Q: What surface does this 76-residue minibinder cover on its target, a DNA-binding NarL/FixJ family response regulator from Streptomyces?

Target: MNQPTRTGADPRVRVLVADDEPFARFALRMLLEADPRICVVADASTGREAVQRTAEYHPDVVIMDLRMPEKDGGPIIDRAGITATKEIVRMRPQTRVLVHSSYDTDPLVAAAMRAGAAGYLRKADKREEQLAMLVLVVASGAAVFNWSNERMRHLFDTAYNAQRQSALPQLTPRERDVLNLAATAEEPSNRVIARKLGIGEGRVATYLSEAKVKLGAVDRKDLIAQARNAGLGIEL

Starting binder: SFFNGIAKKFVKNDKVYYLMTERKDGKLYAVIKDKKGKIVKEEEIDLDEIDTDDPEELFIKFVQKLFKVANKFRKQ

Computed backbone of the complex, before any changes:
């Protein structure tokens, strides 16, 4: 039976699989349709076909191989999936594109992110066994990364650290680290701060006292307010 | 998208806000919401302004742009 266009309250997530390898498309269909919440409504073997069939079938999610022919009979092109992703996102913003790539550091992954891909899945990753769940997450509008939670946290910390290091340059790095924790929404006690930084509670108090003097703050509330205005206290 | 669904909590004027990313009409936005979910600030992020082929560097620079939006909001 051909998969119908969604009407009304059909709860199934509609998927298009774009990959030039027929066995790959078959394998993905079998993995996805093992979950009754998912329906593969179309497939495509070229970038152009992926765009055309997205326009025709209105899928919720497209699983996009980055390297495939642009058109039937053409050579495999490194950017055919990028071009297709960009066009799909432009013409149907409601359709989410989940990129299927060989490498985490592949520069085509970055290009896909710029083109508006909703997520990334590495072909060799055993997490492909969780493909149905990733599709459901992407369809709900959440981002999907092939990075672990720990890797994601590290990348966030790296981004935030540059901002934190430049904030309130009159403070020492340790004064800034202590003040940054004090300025979070949880407003942790000195004991909690000390535990997180691996230092004595008395040293936390000393760093906050020194920061207060250096910033001309009248009390701890004022110190924290100044820290927040400088960009500190965003939780990770 | 890769960037959608990121939520970080911060305080401005004794009120808690959430910094997050949303895609609307094919464009990527840094969005700040209050505790009730009301959008109080929204700014488009143009990933083409970030000159890198490294996905992790792209993500890092993107998150840095998010933090800049939050910092501008706190100073208003």
């Amino acid at each position: 039976m051909n998969q119908p266009t969604r009407t009304g309250a059909d709860p199934r997530v509609r998927v298009l699989v774009a990959d030039d390898e027929p066995f790959a498309r078959f394998a993905l269909r079998m993995l996805l349709e093992a979950d009754p919440r998912i329906c593969v409504v179309a497939d495509a073997s070229t970038g152009r076909e992926a765009v055309q069939r997205t326009a025709e079938y209105h899928p919720d999610v497209v699983i996009m191989d980055l390297r495939m022919p642009e058109k039937d009979g053409g050579p495999i092109i490194d950017r055919a999936g990028i071009t297709a992703t960009k066009e799909i996102v432009r013409m149907r913003p409601q359709t989410r594109v989940l990129v299927h790539s060989s490498y985490d550091t592949d520069p085509l992954v970055a290009a896909a992110m710029r083109a508006g891909a909703a997520g990334y899945l590495r072909k060799a990753d055993k997490r492909e066994e969780q493909l149905a769940m990733l599709v459901l997450v992407v369809a709900s509008g959440a981002a999907v990364f092939n990075w672990s939670n720990e890797r994601m946290r590290h990348l966030f910390d790296t981004a935030y650290n540059a901002q934190r290091q430049s904030a309130l340059p009159q403070l020492t790095p340790r004064e800034r680290d202590v003040l940054n924790l004090a300025a979070t929404a949880e407003e942790p006690s000195n004991r909690v701060i000390a535990r997180k930084l691996g230092i004595g509670e008395g040293r936390v108090a000393t760093y906050l006292s020194e920061a207060k003097v250096k910033l001309g703050a009248v009390d701890r509330k004022d110190l924290i307010a100044q820290a927040r205005n400088a960009g500190l206290g965003i939780e990770l | 998208s890769f960037f959608n669904g990121i939520a970080k909590k911060f305080v401005k004027n004794d009120k808690v806000y959430y910094l997050m990313t949303e895609r609307k009409d094919g464009k990527l936005y840094a969005v700040i919401k209050d505790k009730k979910g009301k959008i109080v600030k929204e700014e488009e992020i143009d990933l083409d302004e970030i000159d890198t082929d490294d996905p992790e560097e792209l993500f890092i620079k993107f998150v840095q742009k998010l933090f800049k939006v939050a910092n501008k909001f706190r100073k208003q």

A: A largely hydrophobic patch, including target Met113, Phe145, Trp147, Leu155 and Phe156, together with the target's C-terminal tail. The structures and binding outcomes here are all computed, not measured.

Q: Predicted binding after Lys9Tyr/Phe67Trp: up, down or flat?

A: Far down, so the starting design remains the baseline. Binder Lys9 forms salt bridges with target Glu186 and Glu235, and binder Phe67 lies against target Ala159, Tyr160 and Ile234. Lost charge pairing or added bulk could be responsible, but this candidate's pose is too uncertain to tell.

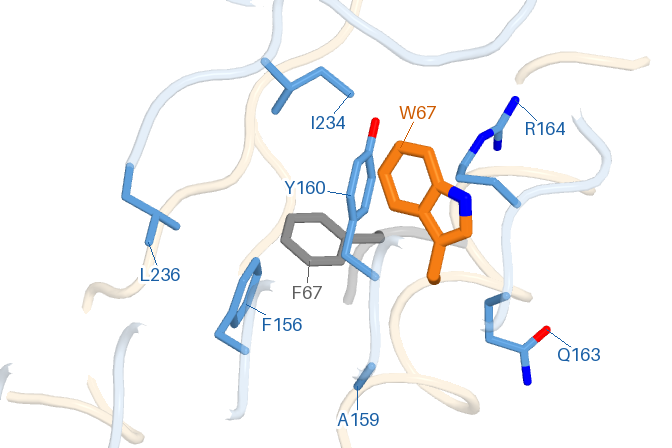
Phe67Trp near target Ala159, Tyr160 and Ile234, with the old side chain gray, the new one orange and target residues blue. In every panel, a dashed line is a polar contact in that particular model; the description keeps to bonds found in a majority of the models.

Q: I'm deciding whether to order Ala7Ser/Lys8Leu. Is it predicted to bind better or worse than the baseline?

A: Better, and it becomes the baseline. On the binder's first strand, Leu8 keeps lysine's contact with target Phe156 and trades Leu236 for Ile234. An uncharged side chain plausibly suits these greasy neighbours, though Ser7, grazing the target's tail, may contribute.

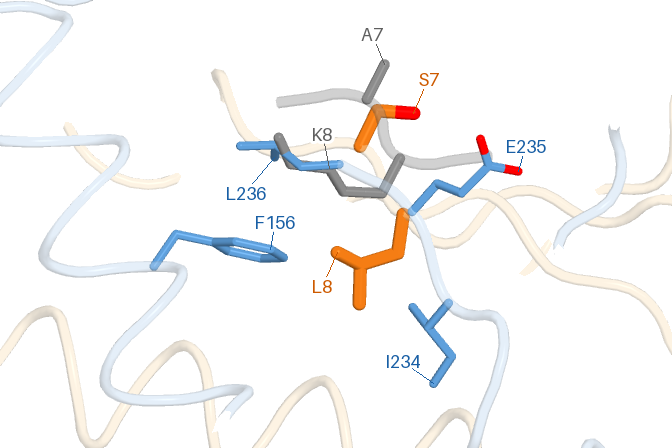
Ala7Ser/Lys8Leu beside target Phe156, Ile234, Glu235 and Leu236.

Q: Is Phe59Leu/Val63Phe a predicted improvement?

A: Yes, and both substitutions carry forward. In the binder's helix, Leu59 keeps target Met152 but gives up Leu155 and Phe156. Phe63 covers all three, plus Ala159 and Leu236, whereas valine reaches only Phe156 and Ala159. The ring seems better placed one turn along.

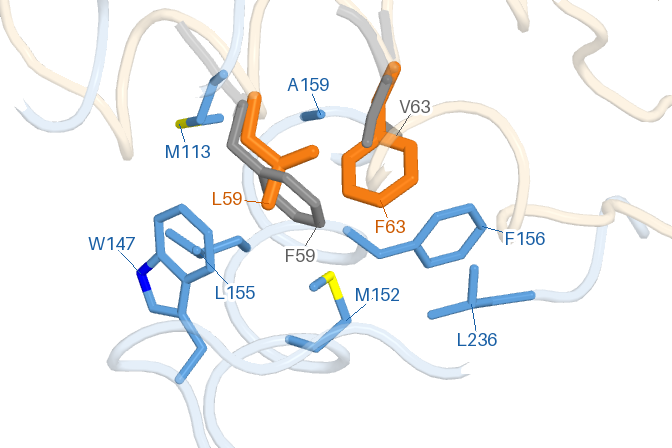
Phe59Leu/Val63Phe among target Met152, Leu155, Phe156 and Leu236.

Q: Estimate whether Leu59Tyr/Arg74Gln improves, impairs or maintains binding.

A: It likely impairs it. Binder Tyr59 moves from target Met152 to Trp147 and Leu155, while binder Phe63 loses Met152 and Leu155, suggesting the two rings compete. Binder Gln74 also keeps just one of arginine's hydrogen bonds, to the backbone of target Arg228.

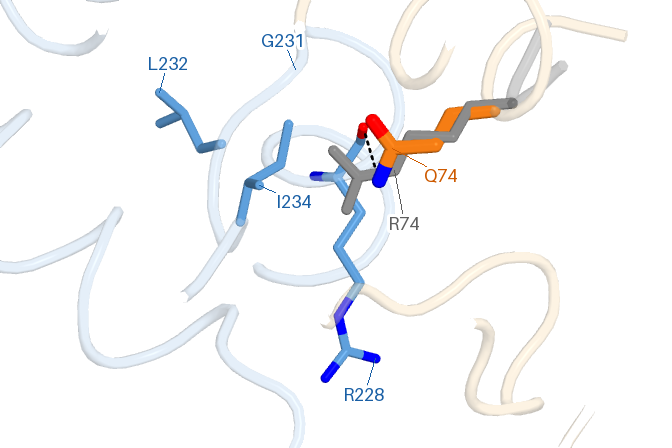
Arg74Gln near target Arg228 and Leu232.

Q: Which way does predicted binding go after Glu22Ser/Asp48Ser?

A: It is about flat, so the baseline stands. Neither binder position has much contact before or after. The pose shifts, taking binder Phe2 from target Met113 to Gln130 and Met133, with no clear net benefit.

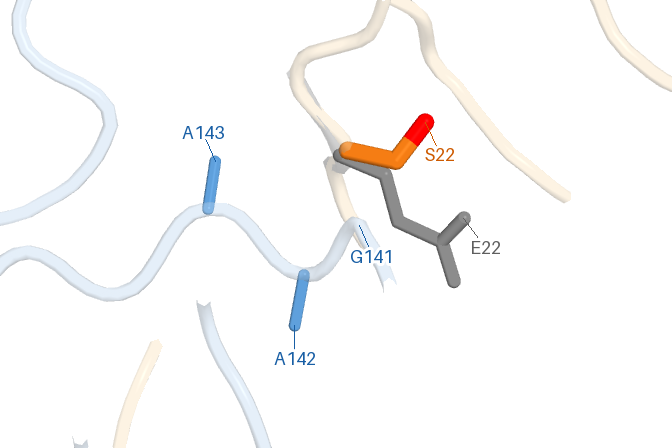
Glu22Ser near target Gly141, Ala142 and Ala143, with the old binder overlaid on the new pose.

Q: If I order Phe10Ile/Lys41His, should I expect better or worse binding?

A: Better, making this the baseline. Binder Ile10 rests on target Ile234 just as phenylalanine does, and position 41 stays off the interface, so their own contacts don't explain it. Elsewhere, binder Asp14 gains a salt bridge with target Arg228, and binder Arg74 no longer sits charge to charge with it.

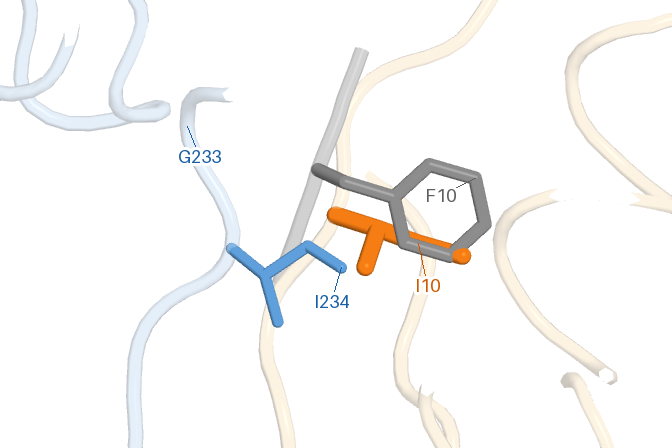
Phe10Ile beside target Gly233 and Ile234.

Q: Does Ile6Met/Arg23Lys improve on that in the predictions?

A: No, it's a step backward. Binder Met6 reaches target Phe145 and Met152, where isoleucine only skims Leu236. Binder Lys23 exchanges arginine's contacts with target Val89 and the Arg114 backbone for Arg96, Gly116, Ala118 and Gly141. These new contacts leave the drop unexplained.

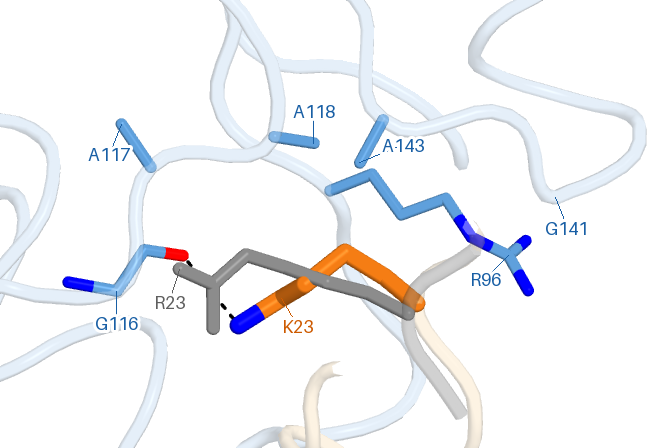
Arg23Lys near target Arg96, Gly116, Ala118 and Gly141, with the old binder overlaid.

Q: What is the likely effect of Asp14Trp/Asp25Thr?

A: It likely impairs binding severely. Binder Asp14 pairs with target Lys221 and Arg228, while tryptophan finds no lasting partner. Binder position 25 is marginal either way, so the lost salt bridges are the more plausible cause.

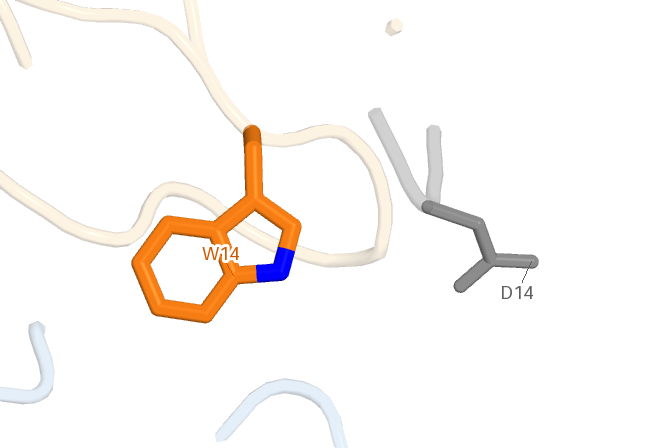
Asp14Trp with the old binder overlaid and no target residue near enough to draw.

Q: Up, down or flat for Ser1Trp/Phe63Gly?

A: Sharply down, by prediction. Glycine strips away the binder ring that covers target Leu155, Phe156, Ala159 and Leu236. Binder Trp1 gives up serine's backbone hydrogen bond to target Gly116 and settles on Met152, Leu155 and Leu236, apparently without compensating.

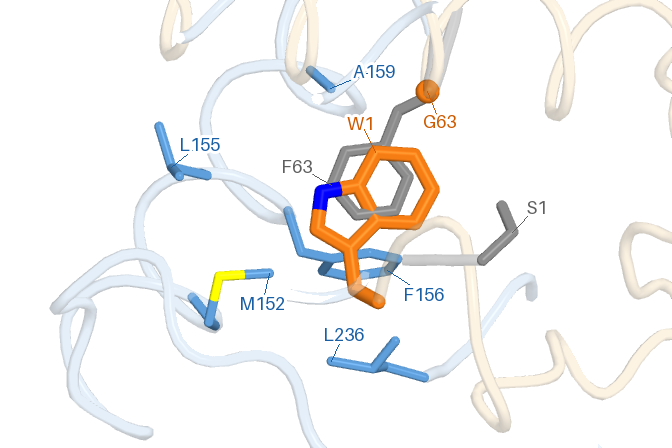
Ser1Trp/Phe63Gly around target Met152, Leu155, Phe156 and Leu236, with the old binder overlaid.

Q: Would an order of Phe3Arg/Asn71Gln bring better or worse predicted binding?

A: Worse. Binder Phe3 leans on target Met113, a contact the charged arginine doesn't keep. Binder Gln71 hydrogen-bonds to the backbone of target Arg228 and Asn229 instead of to Gln163, and binder Asp14 loses its Arg228 bridge. Either substitution could be at fault.

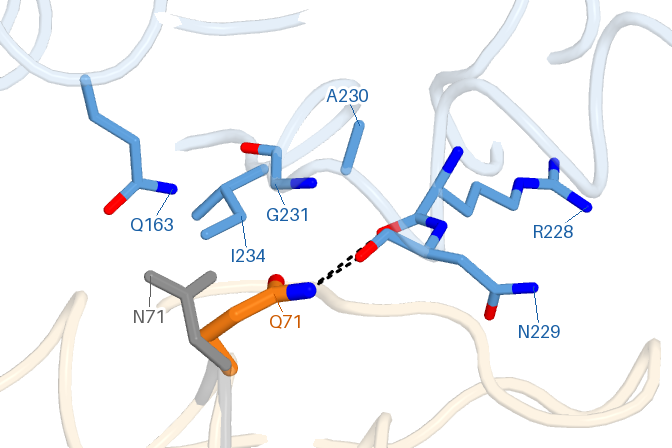
Asn71Gln near target Gln163, Arg228 and Asn229.

Q: Is Leu59Val/Phe67Arg expected to be an improvement?

A: No, a large step backward. Binder Val59 trades target Met152 for Leu155. Binder Arg67 gains a hydrogen bond to the target's Gly231 backbone but loses Phe156 and Ala159, probably a poor exchange in a hydrophobic site.

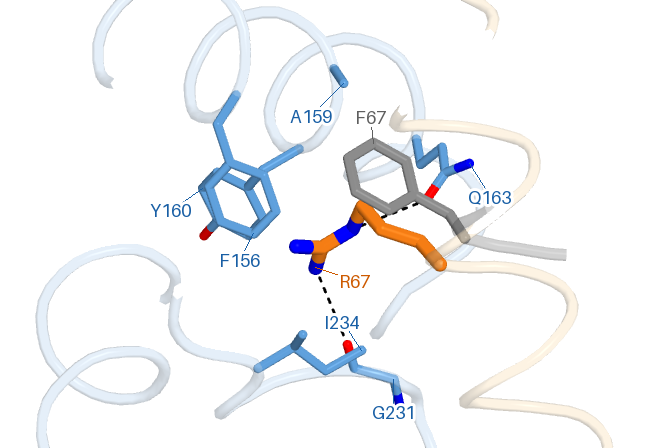
Phe67Arg among target Phe156, Ala159, Tyr160 and Gly231.

Q: What is your estimate for Phe2Val/Asp53Ala?

A: It likely impairs binding. Binder Phe2 nestles among target Met113, Ala143, Phe145, Trp147 and Met152, with a backbone hydrogen bond to Ala117. Valine, perhaps too small to fill that space, ends up at target Arg127 in a shifted pose. Binder Ala53 also loses target Pro107.

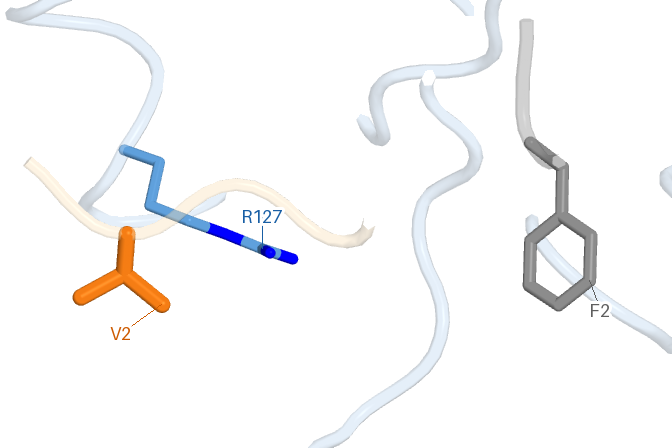
Phe2Val beside target Arg127, with the old binder overlaid.

Q: Where does predicted binding go after Ser7Tyr/Leu8Trp?

A: Far down. Binder Tyr7 makes no stable contact, and Trp8 touches the same target residues as leucine: Phe156, Ile234 and Leu236. But binder Lys9 loses its backbone hydrogen bond to target Glu235, hinting that the added bulk disturbs the strand.

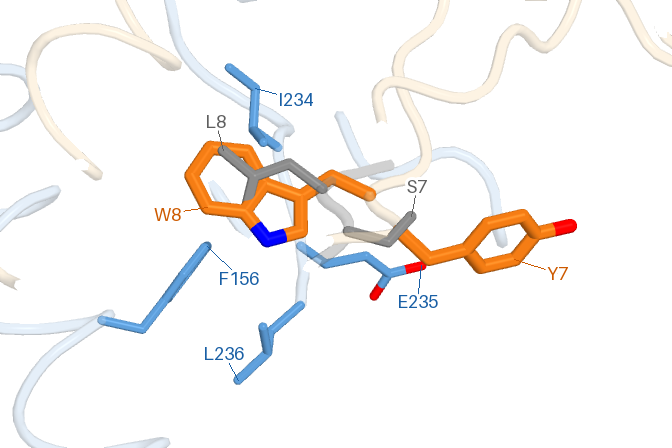
Ser7Tyr/Leu8Trp near target Phe156, Ile234, Glu235 and Leu236.

Q: I'm considering ordering Ser1Asp/Phe2Asp. Better or worse?

A: Worse, the prediction says. Binder Asp1 loses target Gly116, and Asp2 leaves the hydrophobic cluster, only brushing target Arg127 and Gln130 as the pose moves. Like valine, aspartate seems unable to replace the ring.

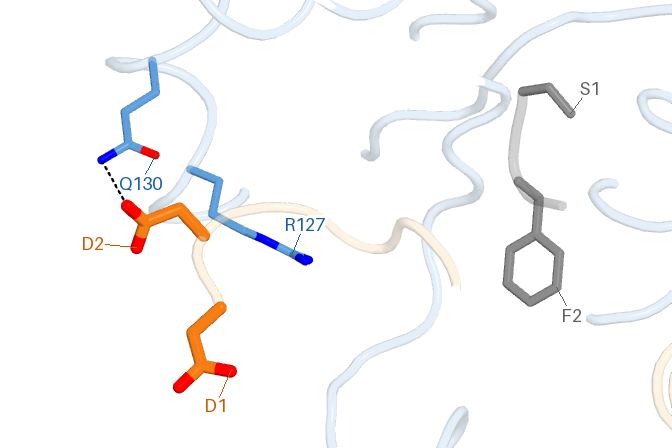
Ser1Asp/Phe2Asp near target Arg127 and Gln130, with the old binder overlaid.

Q: Does Arg23Ser/Phe67Thr beat the baseline?

A: No, predicted binding falls and the pose changes. Binder Thr67 adds a hydrogen bond to target Gln163 but loses Ala159 and Ile234. Binder Ser23, like lysine there, leaves target Val89 and Arg114 for Arg96, Ala118 and Gly141. Both losses may matter.

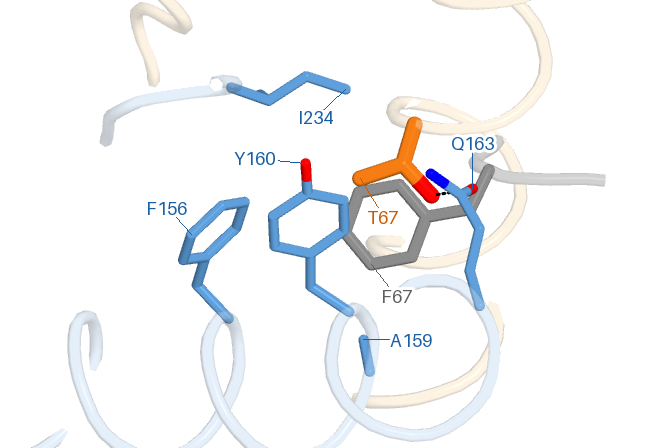
Phe67Thr among target Phe156, Tyr160, Gln163 and Ile234.

Q: Does Ser1Gly/Phe3Ile improve, impair or maintain binding?

A: It likely impairs it. Binder Gly1 loses target Gly116, and Ile3 leaves Met113, only grazing Leu134, Val144 and Phe145. With the pose displaced, binder Phe2 also loses target Ala117 and Phe145, suggesting that the first three residues hold on together.

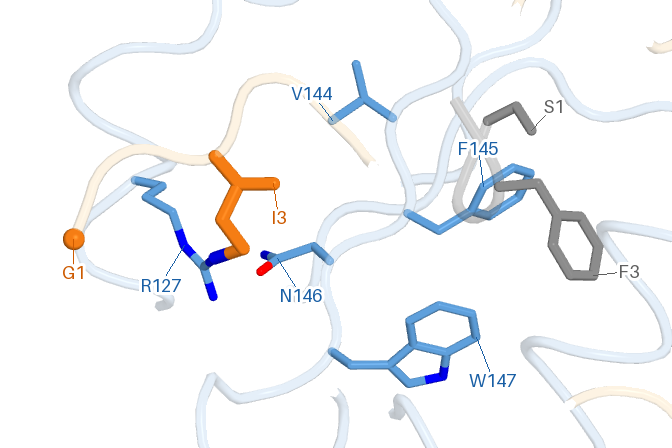
Ser1Gly/Phe3Ile near target Val144 and Phe145, with the old binder overlaid.

Q: Which design comes out best?

A: The one carrying Ala7Ser/Lys8Leu/Phe10Ile/Lys41His/Phe59Leu/Val63Phe. It is predicted to bind far better than the start, with a confidently modelled interface.

Final binder: SFFNGISLKIVKNDKVYYLMTERKDGKLYAVIKDKKGKIVHEEEIDLDEIDTDDPEELLIKFFQKLFKVANKFRKQ

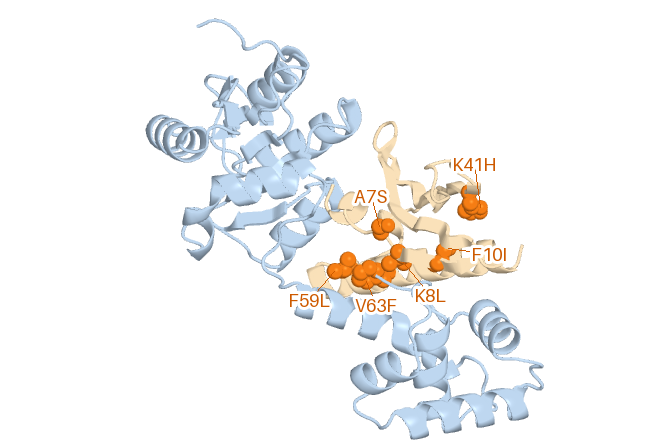
The final complex, with the target pale blue, the binder pale orange and the changed side chains as orange spheres.

Q: What does this target want from a binder?

A: The predictions favor a fitted hydrophobic core: binder Phe63 and Phe67 over target Phe156 and Ala159, a modest leucine at 59, and aliphatic residues at 8 and 10 against target Ile234. They also favor keeping the binder's Ser1, Phe2 and Phe3 around target Met113 and Gly116.

At the rim, they favor binder Asp14 facing target Lys221 and Arg228, an intact backbone bond from binder Lys9 to target Glu235, and binder Arg23 and Arg74 bonding to the target's backbone.

They disfavor shrinking or charging the binder's anchoring phenylalanines, removing the acid at 14, and adding bulky rings at 7 to 9. Since every candidate pairs two substitutions, each single-position preference remains an inference.